# Mutating a minibinder against an OsmC family protein

The target is a bacterial OsmC family protein.

Target sequence: MPTTLRADLEQEGPSTSKATVRSHTVFVDRPAAKGGADRGPAGGEYQLVALGGCFSSHLLAAIRAREAPISRVRVAVTGTMDGSPERFTAFTLSVDAVCDDRAVLEKLVLMAERACQVTNTLRQSTPIDVTVHARSASVV

Starting binder sequence: SEEERDRRILRELKEIRRPLERPMMILFKAIVRAYDAGAPKEYRQFLNDAYDEVLEELKKVEARVQEYERRLRAYSQ

A model of the two together, with the target as the first chain:
């Protein structure tokens, strides 16, 4: 059985939408530089959050389930926009965590990458590059 | 031609890869569910090992896919 997810957006101002997903609400807006009220990230910026969030959720689940010695996970996502009509032409996921064994972190990052539905969807049309940085626990 | 051969090999590699991707998702879910359910450590390790074996095979197939994709792009240069 396929699963259906839903988001509802209602106008909150000339450039502002309020999005509701289950019990959660967020604002979507345009930046001030583009004439918006800047009350929240733009739609394209939420695409970065969706990619990073889906990936992070799977990585954290893998870390827990494997009881891996990995902590203080940080994920940075960039998207390159180009073309006419304009679109994302590339994404980068940069993963940084405390882990003394880089190979373990790389394996769990691959697990997360393959499990992430957003990565699977976007990669059909757009390259996604993943980089990994393991910080030593003994460095103070 | 060499290009026609490389296109066929690429198709065959993708057909080898496709059946391996579904087990990866199934095993990932099983690993998480077994942990959440408090399954014995020996069983959880079995799932981890099974995942790792499939992952290693996928990495090999994907490296070959990437190789043939590069070769095919070169014919268009």
């Amino acid at each position: 059985m396929p699963t259906t997810l839903r988001a509802d957006l209602e106008q909150e101002g000339p450039s502002t939408s309020k999005a509701t997903v289950r019990s959660h609400t967020v604002f979507v807006d345009r930046p001030a530089a583009k004439g918006g009220a800047d009350r929240g990230p733009a739609g394209g910026e939420y695409q970065l959050v969706a990619l990073g969030g889906c990936f992070s959720s799977h990585l954290l689940a893998a870390i827990r389930a494997r009881e891996a010695p990995i902590s203080r996970v940080r994920v940075a996502v960039t998207g390159t926009m180009d073309g006419s009509p304009e679109r994302f032409t590339a994404f980068t996921l940069s993963v940084d965590a405390v882990c003394d064994d880089r190979a373990v972190l790389e394996k769990l990052v691959l697990m997360a990458e393959r499990a992430c539905q957003v990565t699977n969807t976007l990669r059909q049309s757009t390259p996604i590059d993943v980089t990994v940085h393991a910080r030593s626990a003994s460095v103070v | 031609s060499e290009e026609e051969r490389d296109r066929r090999i690429l198709r065959e590699l993708k057909e080898i890869r496709r059946p391996l991707e579904r087990p990866m998702m199934i095993l990932f879910k099983a690993i998480v569910r077994a942990y959440d359910a408090g399954a014995p450590k020996e069983y959880r390790q079995f799932l981890n090992d099974a995942y790792d074996e499939v992952l290693e095979e996928l990495k090999k197939v994907e490296a070959r896919v990437q190789e043939y994709e590069r070769r095919l792009r070169a014919y268009s240069q």

Every structure and binding outcome described here is a computational prediction, not a measurement.

## 1. Y51V and E62Y

In the starting binder, our first working design, Tyr51 rests on target Met111, and Glu62 forms a salt bridge with target Arg114. This mutant's engagement with the target is predicted to fade, so it is dropped. Val51 still reaches Met111, while Tyr62 lies against target Leu110 and Arg114, hydrogen-bonding to the latter. A neutral hydrogen bond may be a poor substitute for the charge pair.

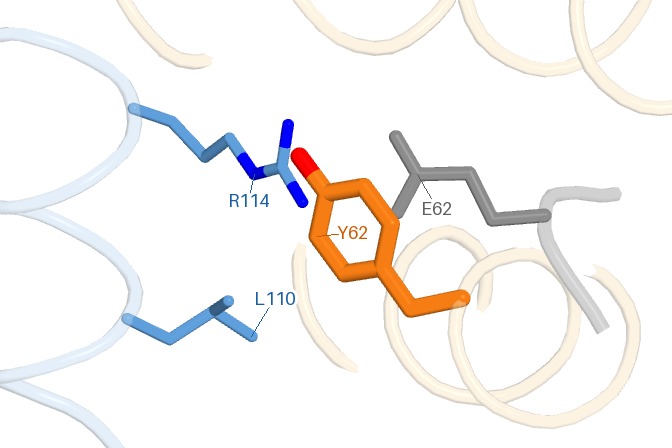
E62Y beside target Leu110 and Arg114, with the old side chain gray, the new one orange and target residues blue. Dashes in these pictures mark polar contacts in a single prediction; the description keeps to bonds found in a majority of the models.

## 2. M25E and E62R

Binder Met25 touches target Ala115, and Glu62 pairs with target Arg114. Introduced together, these mutations are a predicted setback for binding and are discarded. Glu25 finds no lasting partner, and Arg62 places a positive charge near Arg114, probably turning attraction into repulsion.

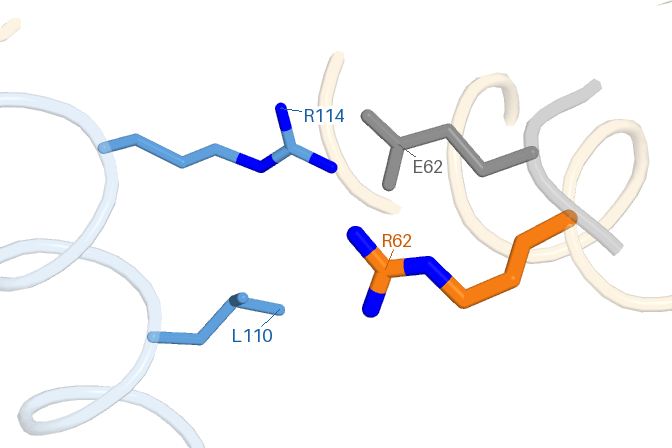
E62R with target Leu110 and Arg114.

## 3. F28R and Y35Q

Binder Phe28 sits against target His58, Met111 and Ala115, and Tyr35 against target Arg64, Ala65 and Glu67. The computed call on binding is strongly unfavorable, and the working design stands. The mutant cannot be placed reliably on the target. Forcing a charge into a largely nonpolar patch is a plausible cause, though Y35Q may contribute.

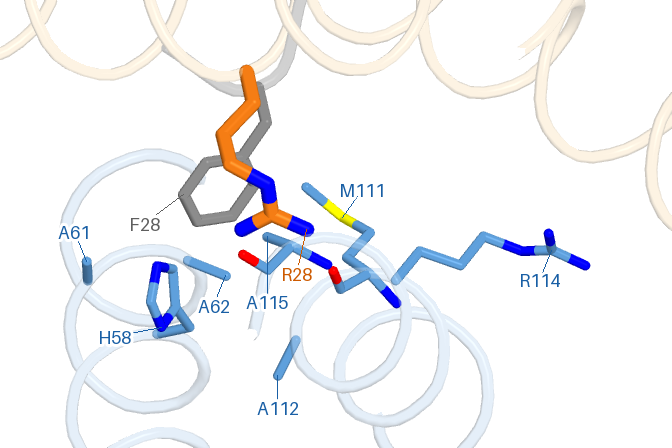
F28R laid onto the earlier design's pose, among target His58, Ala61, Ala62, Met111, Ala112, Arg114 and Ala115.

## 4. M24H and K59F

Binder Met24 grazes target Arg114, and Lys59 leans on target Leu110. The mutations are expected to give a looser binder and are not kept. His24 hydrogen-bonds to the backbone of target Met111 and Ala115, and Phe59 stays on Leu110. Binder Arg17 comes near the like-charged Arg114, but the contacts do not clearly explain the loss.

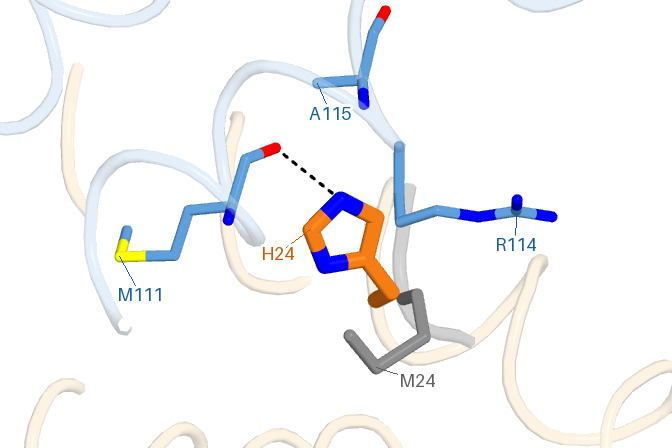
M24H with target Met111, Arg114 and Ala115.

## 5. F28M and E62K

Binder Phe28 covers the patch around target Met111, while Glu62 bridges to target Arg114. This mutant's modelled engagement fades sharply, so it is set aside. No trustworthy binding arrangement emerges. Losing a rigid ring and reversing the charge facing Arg114 could both hurt.

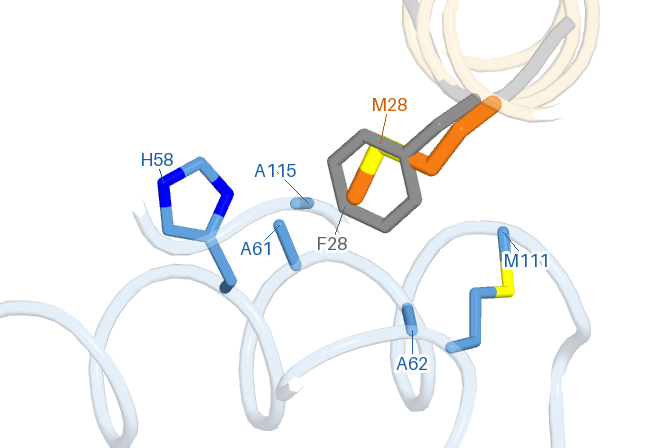
F28M among target His58, Ala61, Ala62, Met111 and Ala115.

## 6. F28Q and D52E

Binder Phe28 contacts target His58, Met111 and Ala115, and Asp52 bridges target Arg66 and Lys107. The pair is a large predicted setback for binding and is dropped. The binder's placement becomes uncertain. Glutamine may be too polar for the patch, and glutamate's extra methylene may misalign the salt bridges.

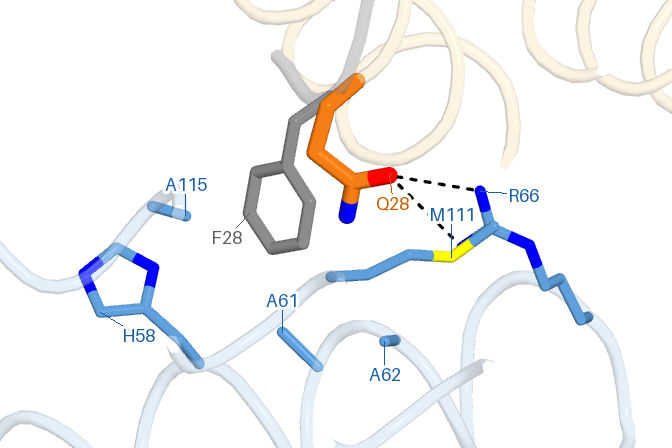
F28Q among target His58, Ala61, Ala62, Arg66, Met111 and Ala115.

## 7. Y35K and K59L

Binder Tyr35 lies along target Arg64, Ala65 and Glu67, and Lys59 meets target Leu110. The computed verdict on binding is favorable, and this mutant becomes the working design. Lys35 adds a salt bridge to Glu67, in a target loop, while Leu59 offers Leu110 a nonpolar neighbor. Either chemical match could account for the gain.

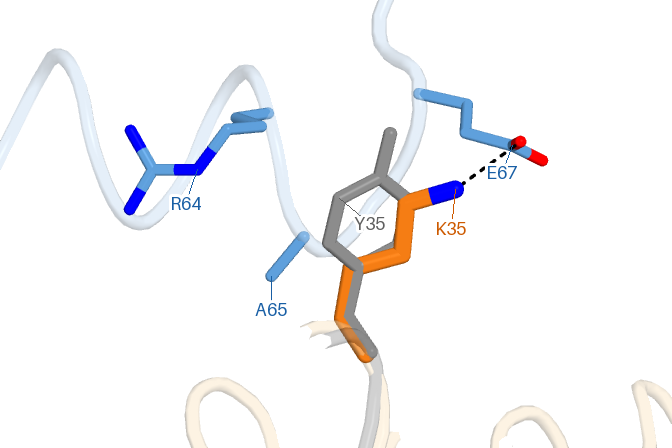
Y35K with target Arg64, Ala65 and Glu67.

## 8. K35M and Y51W

Binder Lys35 pairs with target Glu67, and Tyr51 rests on target Met111. The prediction is a looser binder, so neither mutation stays. Met35 cannot form the salt bridge. Trp51 reaches target Arg66, Leu108 and Met111, but the binder shifts and its Phe28 leaves target His58 and Ala115. Both lost charge and added bulk may matter.

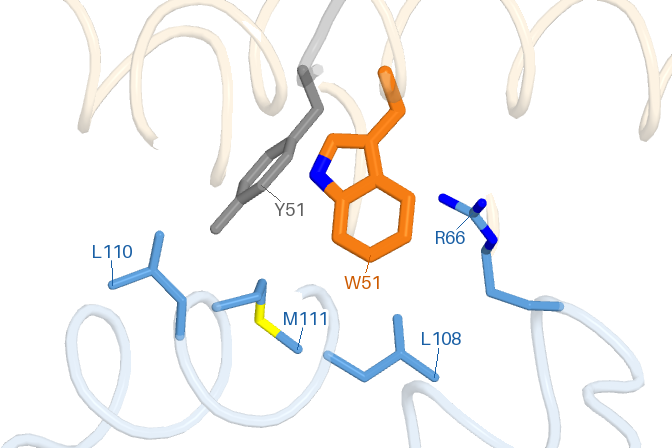
Y51W with target Arg66, Leu108, Leu110 and Met111.

## 9. R44L and N48Q

Binder Arg44 now only brushes target Ala65 and Glu67, while Asn48 hydrogen-bonds to target Arg66. Predicted engagement falls steeply, and the working design is unchanged. The mutant has no dependable position on the target. Perhaps the hydrogen bond needs asparagine's shorter reach, or Arg44's charge helps even at a distance.

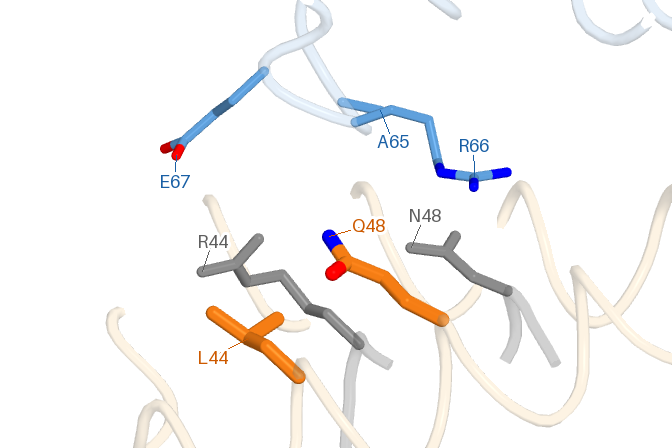
N48Q and R44L with target Ala65, Arg66 and Glu67.

## 10. L58E and L59F

Binder Leu58 contacts target Arg114, and Leu59 contacts target Leu110. Together, the mutations are a neutral change for predicted binding and are not adopted. Glu58 gains a salt bridge to Arg114, while Phe59 hardly reaches Leu110. A gain and a loss may be cancelling.

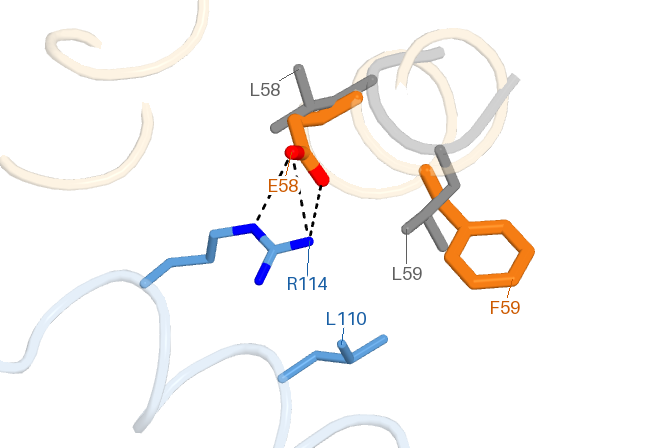
L58E and L59F with target Leu110 and Arg114.

## 11. M25D and L58W

Binder Met25 touches target Ala115, and Leu58 lies against target Arg114. The modelled effect on binding is favorable, and both mutations join the working design. Asp25 has no stable contact, Trp58 stays on Arg114, and binder Leu55 now meets target Lys107. The broad indole may cover arginine better, although its effect is not isolated.

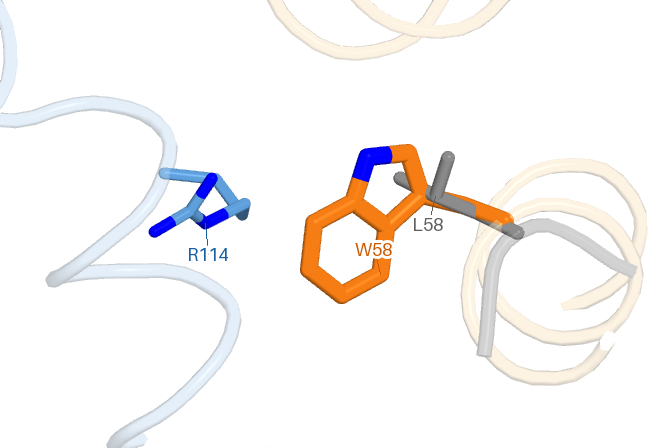
L58W beside target Arg114.

## 12. P23R and L55Y

Binder Pro23 has no consistent target contact, and Leu55 rests on target Lys107. The mutations are expected to make a tighter binder, and both are carried forward. Tyr55 spans target Lys107 and Leu110. Binder Glu21 and Asp25 settle against target Arg114, with Asp25 gaining a salt bridge, while binder Trp58 leaves Arg114 and Leu59 leaves Leu110. Arg23 finds no target partner, but removing proline may regularize the first helix and help position its acids.

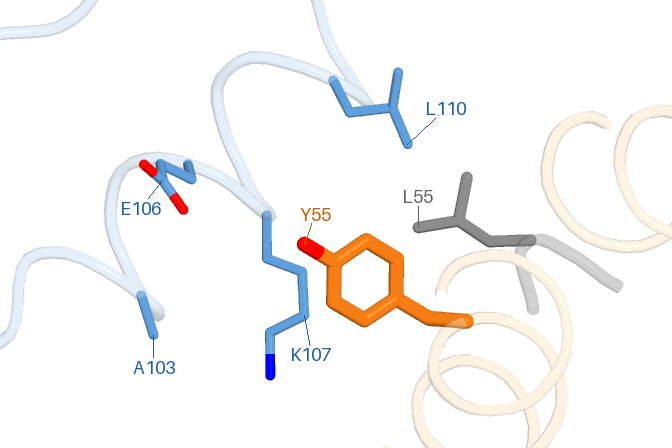
L55Y with target Ala103, Glu106, Lys107 and Leu110.

## 13. F28Y and K35H

Binder Phe28 now sits on target Ala62, Met111 and Ala115, and Lys35 bridges to target Glu67. Engagement is predicted to remain about steady, so the working design is retained. Tyr28 keeps those ring contacts and hydrogen-bonds to the backbone of target His58, while His35 lacks the salt bridge. The site apparently tolerates another aromatic ring, whose hydrogen bond may offset the lost charge pair.

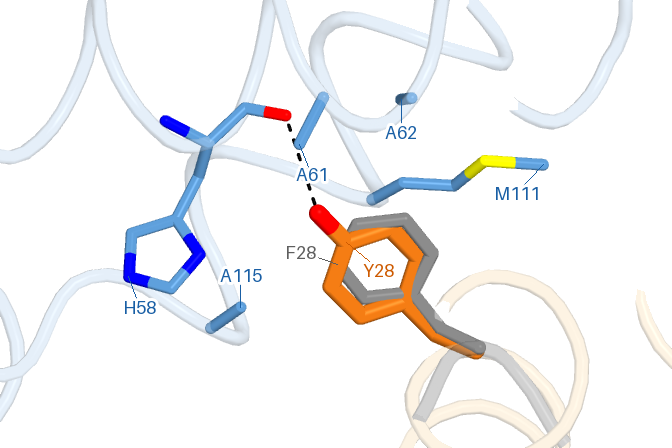
F28Y among target His58, Ala61, Ala62, Met111 and Ala115.

## 14. D36L and D52E

Binder Asp36 pairs with target Arg64, and Asp52 with target Arg66 and Lys107. These mutations are a major setback for computed binding and are rejected. The modelled complex is too uncertain to show contacts. Removing one acid and lengthening another may disrupt both sets of bridges, but D52E is never tested alone.

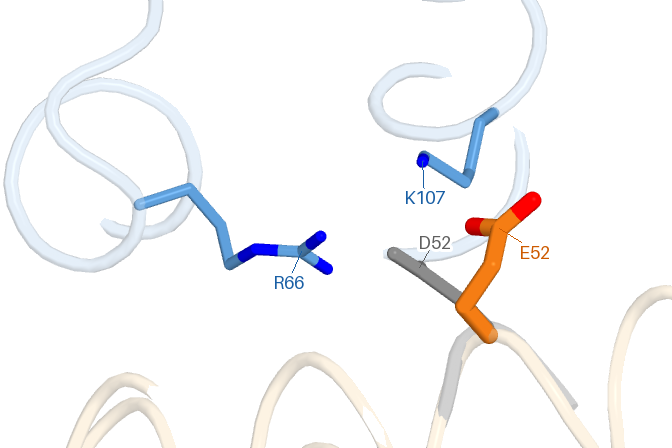
D52E laid onto the earlier design's pose, with target Arg66 and Lys107.

## 15. E21Y and W58L

Binder Glu21 forms a salt bridge with target Arg114, and Trp58 now leans on target Leu110. The predicted effect on binding is unfavorable, so neither mutation is kept. Tyr21 touches Arg114 without a charge, binder Asp25 loses its bridge too, and Leu58 only skims Leu110. Weaker charge pairing and thinner packing may share the blame.

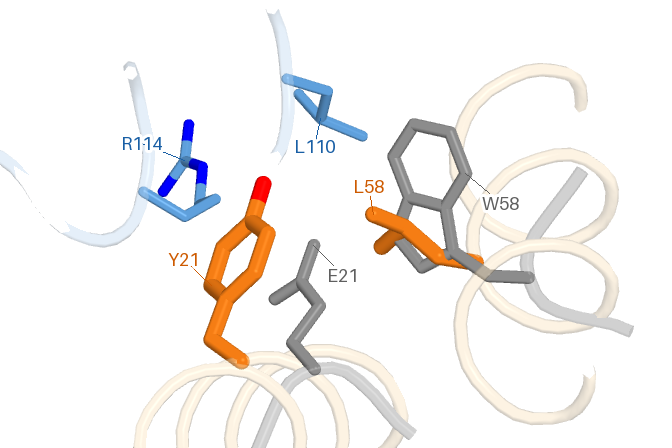
E21Y and W58L with target Leu110 and Arg114.

## 16. M24Q and I31F

Binder Met24 lightly contacts target Leu110 and Arg114, and Ile31 rests on target Arg66. The mutant is predicted to bind much more loosely and is dropped. Gln24 remains marginal. Phe31 reaches target Ala65, Arg66 and Met111, yet binder Asp25 loses Arg114 and binder Tyr51 loses target Lys107. The larger ring may gain its contacts by displacing more useful ones.

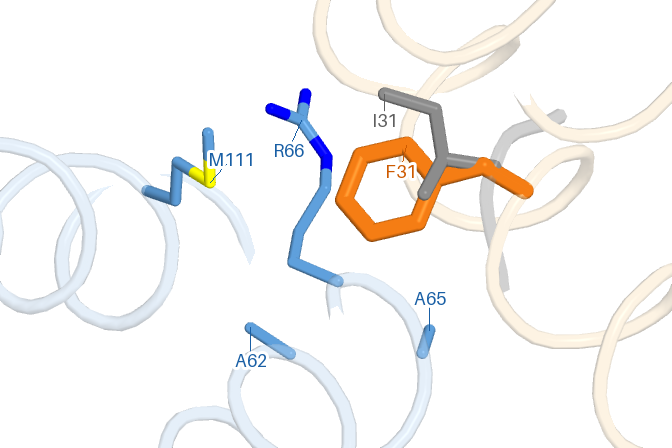
I31F with target Ala62, Ala65, Arg66 and Met111.

## 17. R44Y and Y55W

Binder Arg44 bridges to target Glu67, and Tyr55 covers target Lys107 and Leu110. Modelled engagement weakens greatly, leaving the working design in place. Tyr44 offers Glu67 only a hydrogen bond. Trp55 adds target Met111, but binder Asp25, Ile31 and Tyr51 all lose packing. The missing charge, the extra bulk or both could be responsible.

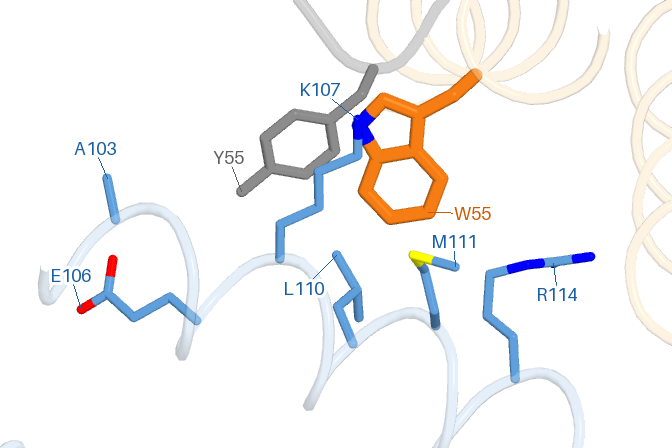
Y55W with target Ala103, Glu106, Lys107, Leu110, Met111 and Arg114.

## 18. E21L and Y55I

Binder Glu21 pairs with target Arg114, while Tyr55 lies across target Lys107 and Leu110. The mutations are a predicted setback for binding and are discarded. Leu21 scarcely reaches Arg114, binder Asp25 also lets go, and Ile55 keeps only Leu110. As in mutant 15, replacing Glu21 coincides with losing Asp25's bridge, suggesting that the acids hold the arginine cooperatively.

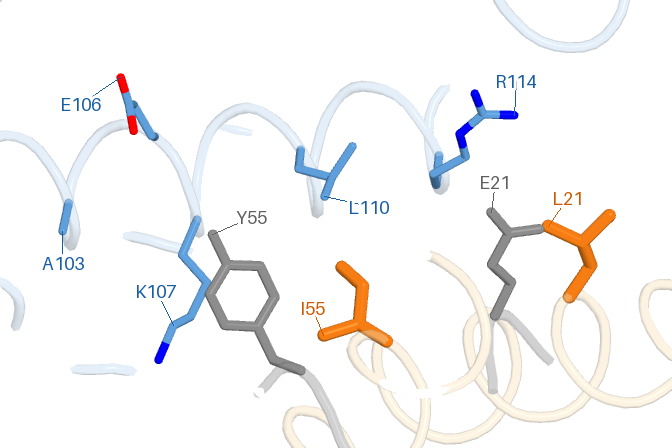
Y55I and E21L with target Ala103, Glu106, Lys107, Leu110 and Arg114.

## 19. D25R and D36T

Binder Asp25 and Asp36 form salt bridges with target Arg114 and Arg64, respectively. The computed call on binding is strongly unfavorable, and the mutant is not kept. Arg25 still touches Arg114 but now shares its charge, and Thr36 has no lasting contact. Losing both charge pairs probably explains the drop.

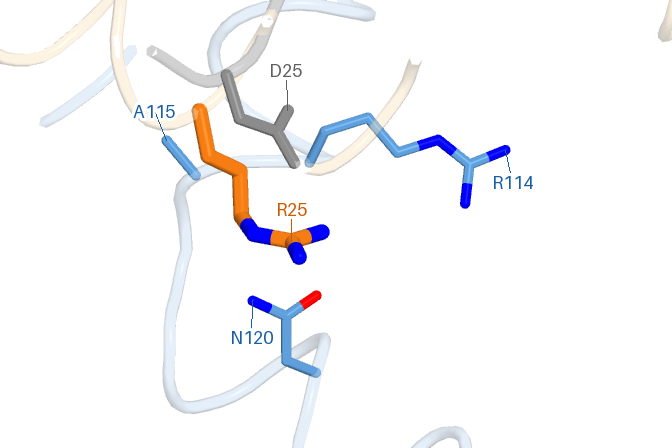
D25R with target Arg114, Ala115 and Asn120.

## What the target wants from a binder

The best design is mutant 12, which carries P23R, M25D, Y35K, L55Y, L58W and K59L. It is predicted to bind far better than the start, with a confidently modelled interface.

Final sequence: SEEERDRRILRELKEIRRPLERRMDILFKAIVRAKDAGAPKEYRQFLNDAYDEVYEEWLKVEARVQEYERRLRAYSQ

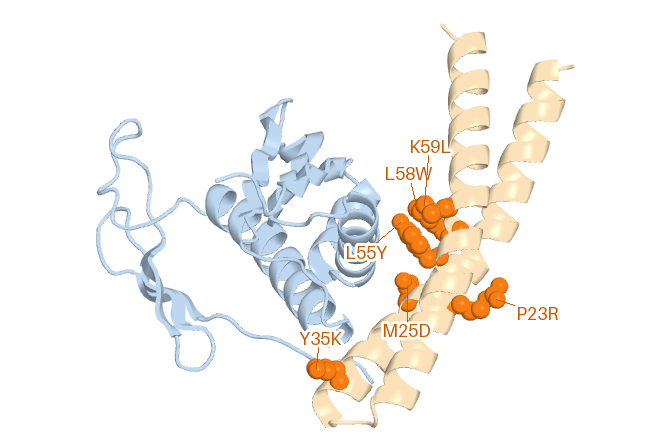
The final complex, with the target pale blue, the binder pale orange and side chains that differ from the start as orange spheres.

Because mutations come in pairs, preferences at single positions are inferences. The predictions favor an aromatic ring at binder position 28, phenylalanine or possibly tyrosine, over target Ala62, Met111 and Ala115. Nearby, the binder's aliphatic Ile31 and Val32 meet target Arg66 and Ala61. On the binder's second helix, the rings of Tyr51, Tyr55 and Trp58 cover target Lys107, Leu110 and Met111.

Around this core, the predictions favor complementary charges: binder acids at 21 and 25 for target Arg114, at 36 for target Arg64, and aspartate at 52 for target Arg66 and Lys107. Basic side chains at binder positions 35 and 44 suit target Glu67, and binder Asn48 supplies a hydrogen bond to target Arg66.

They argue against nonaromatic residues at binder position 28, positive charges facing target Arg114, and giving up salt bridges without compensation. Extra bulk at binder positions 31, 51 and 55 also looks risky, since its new contacts come with losses elsewhere in the interface.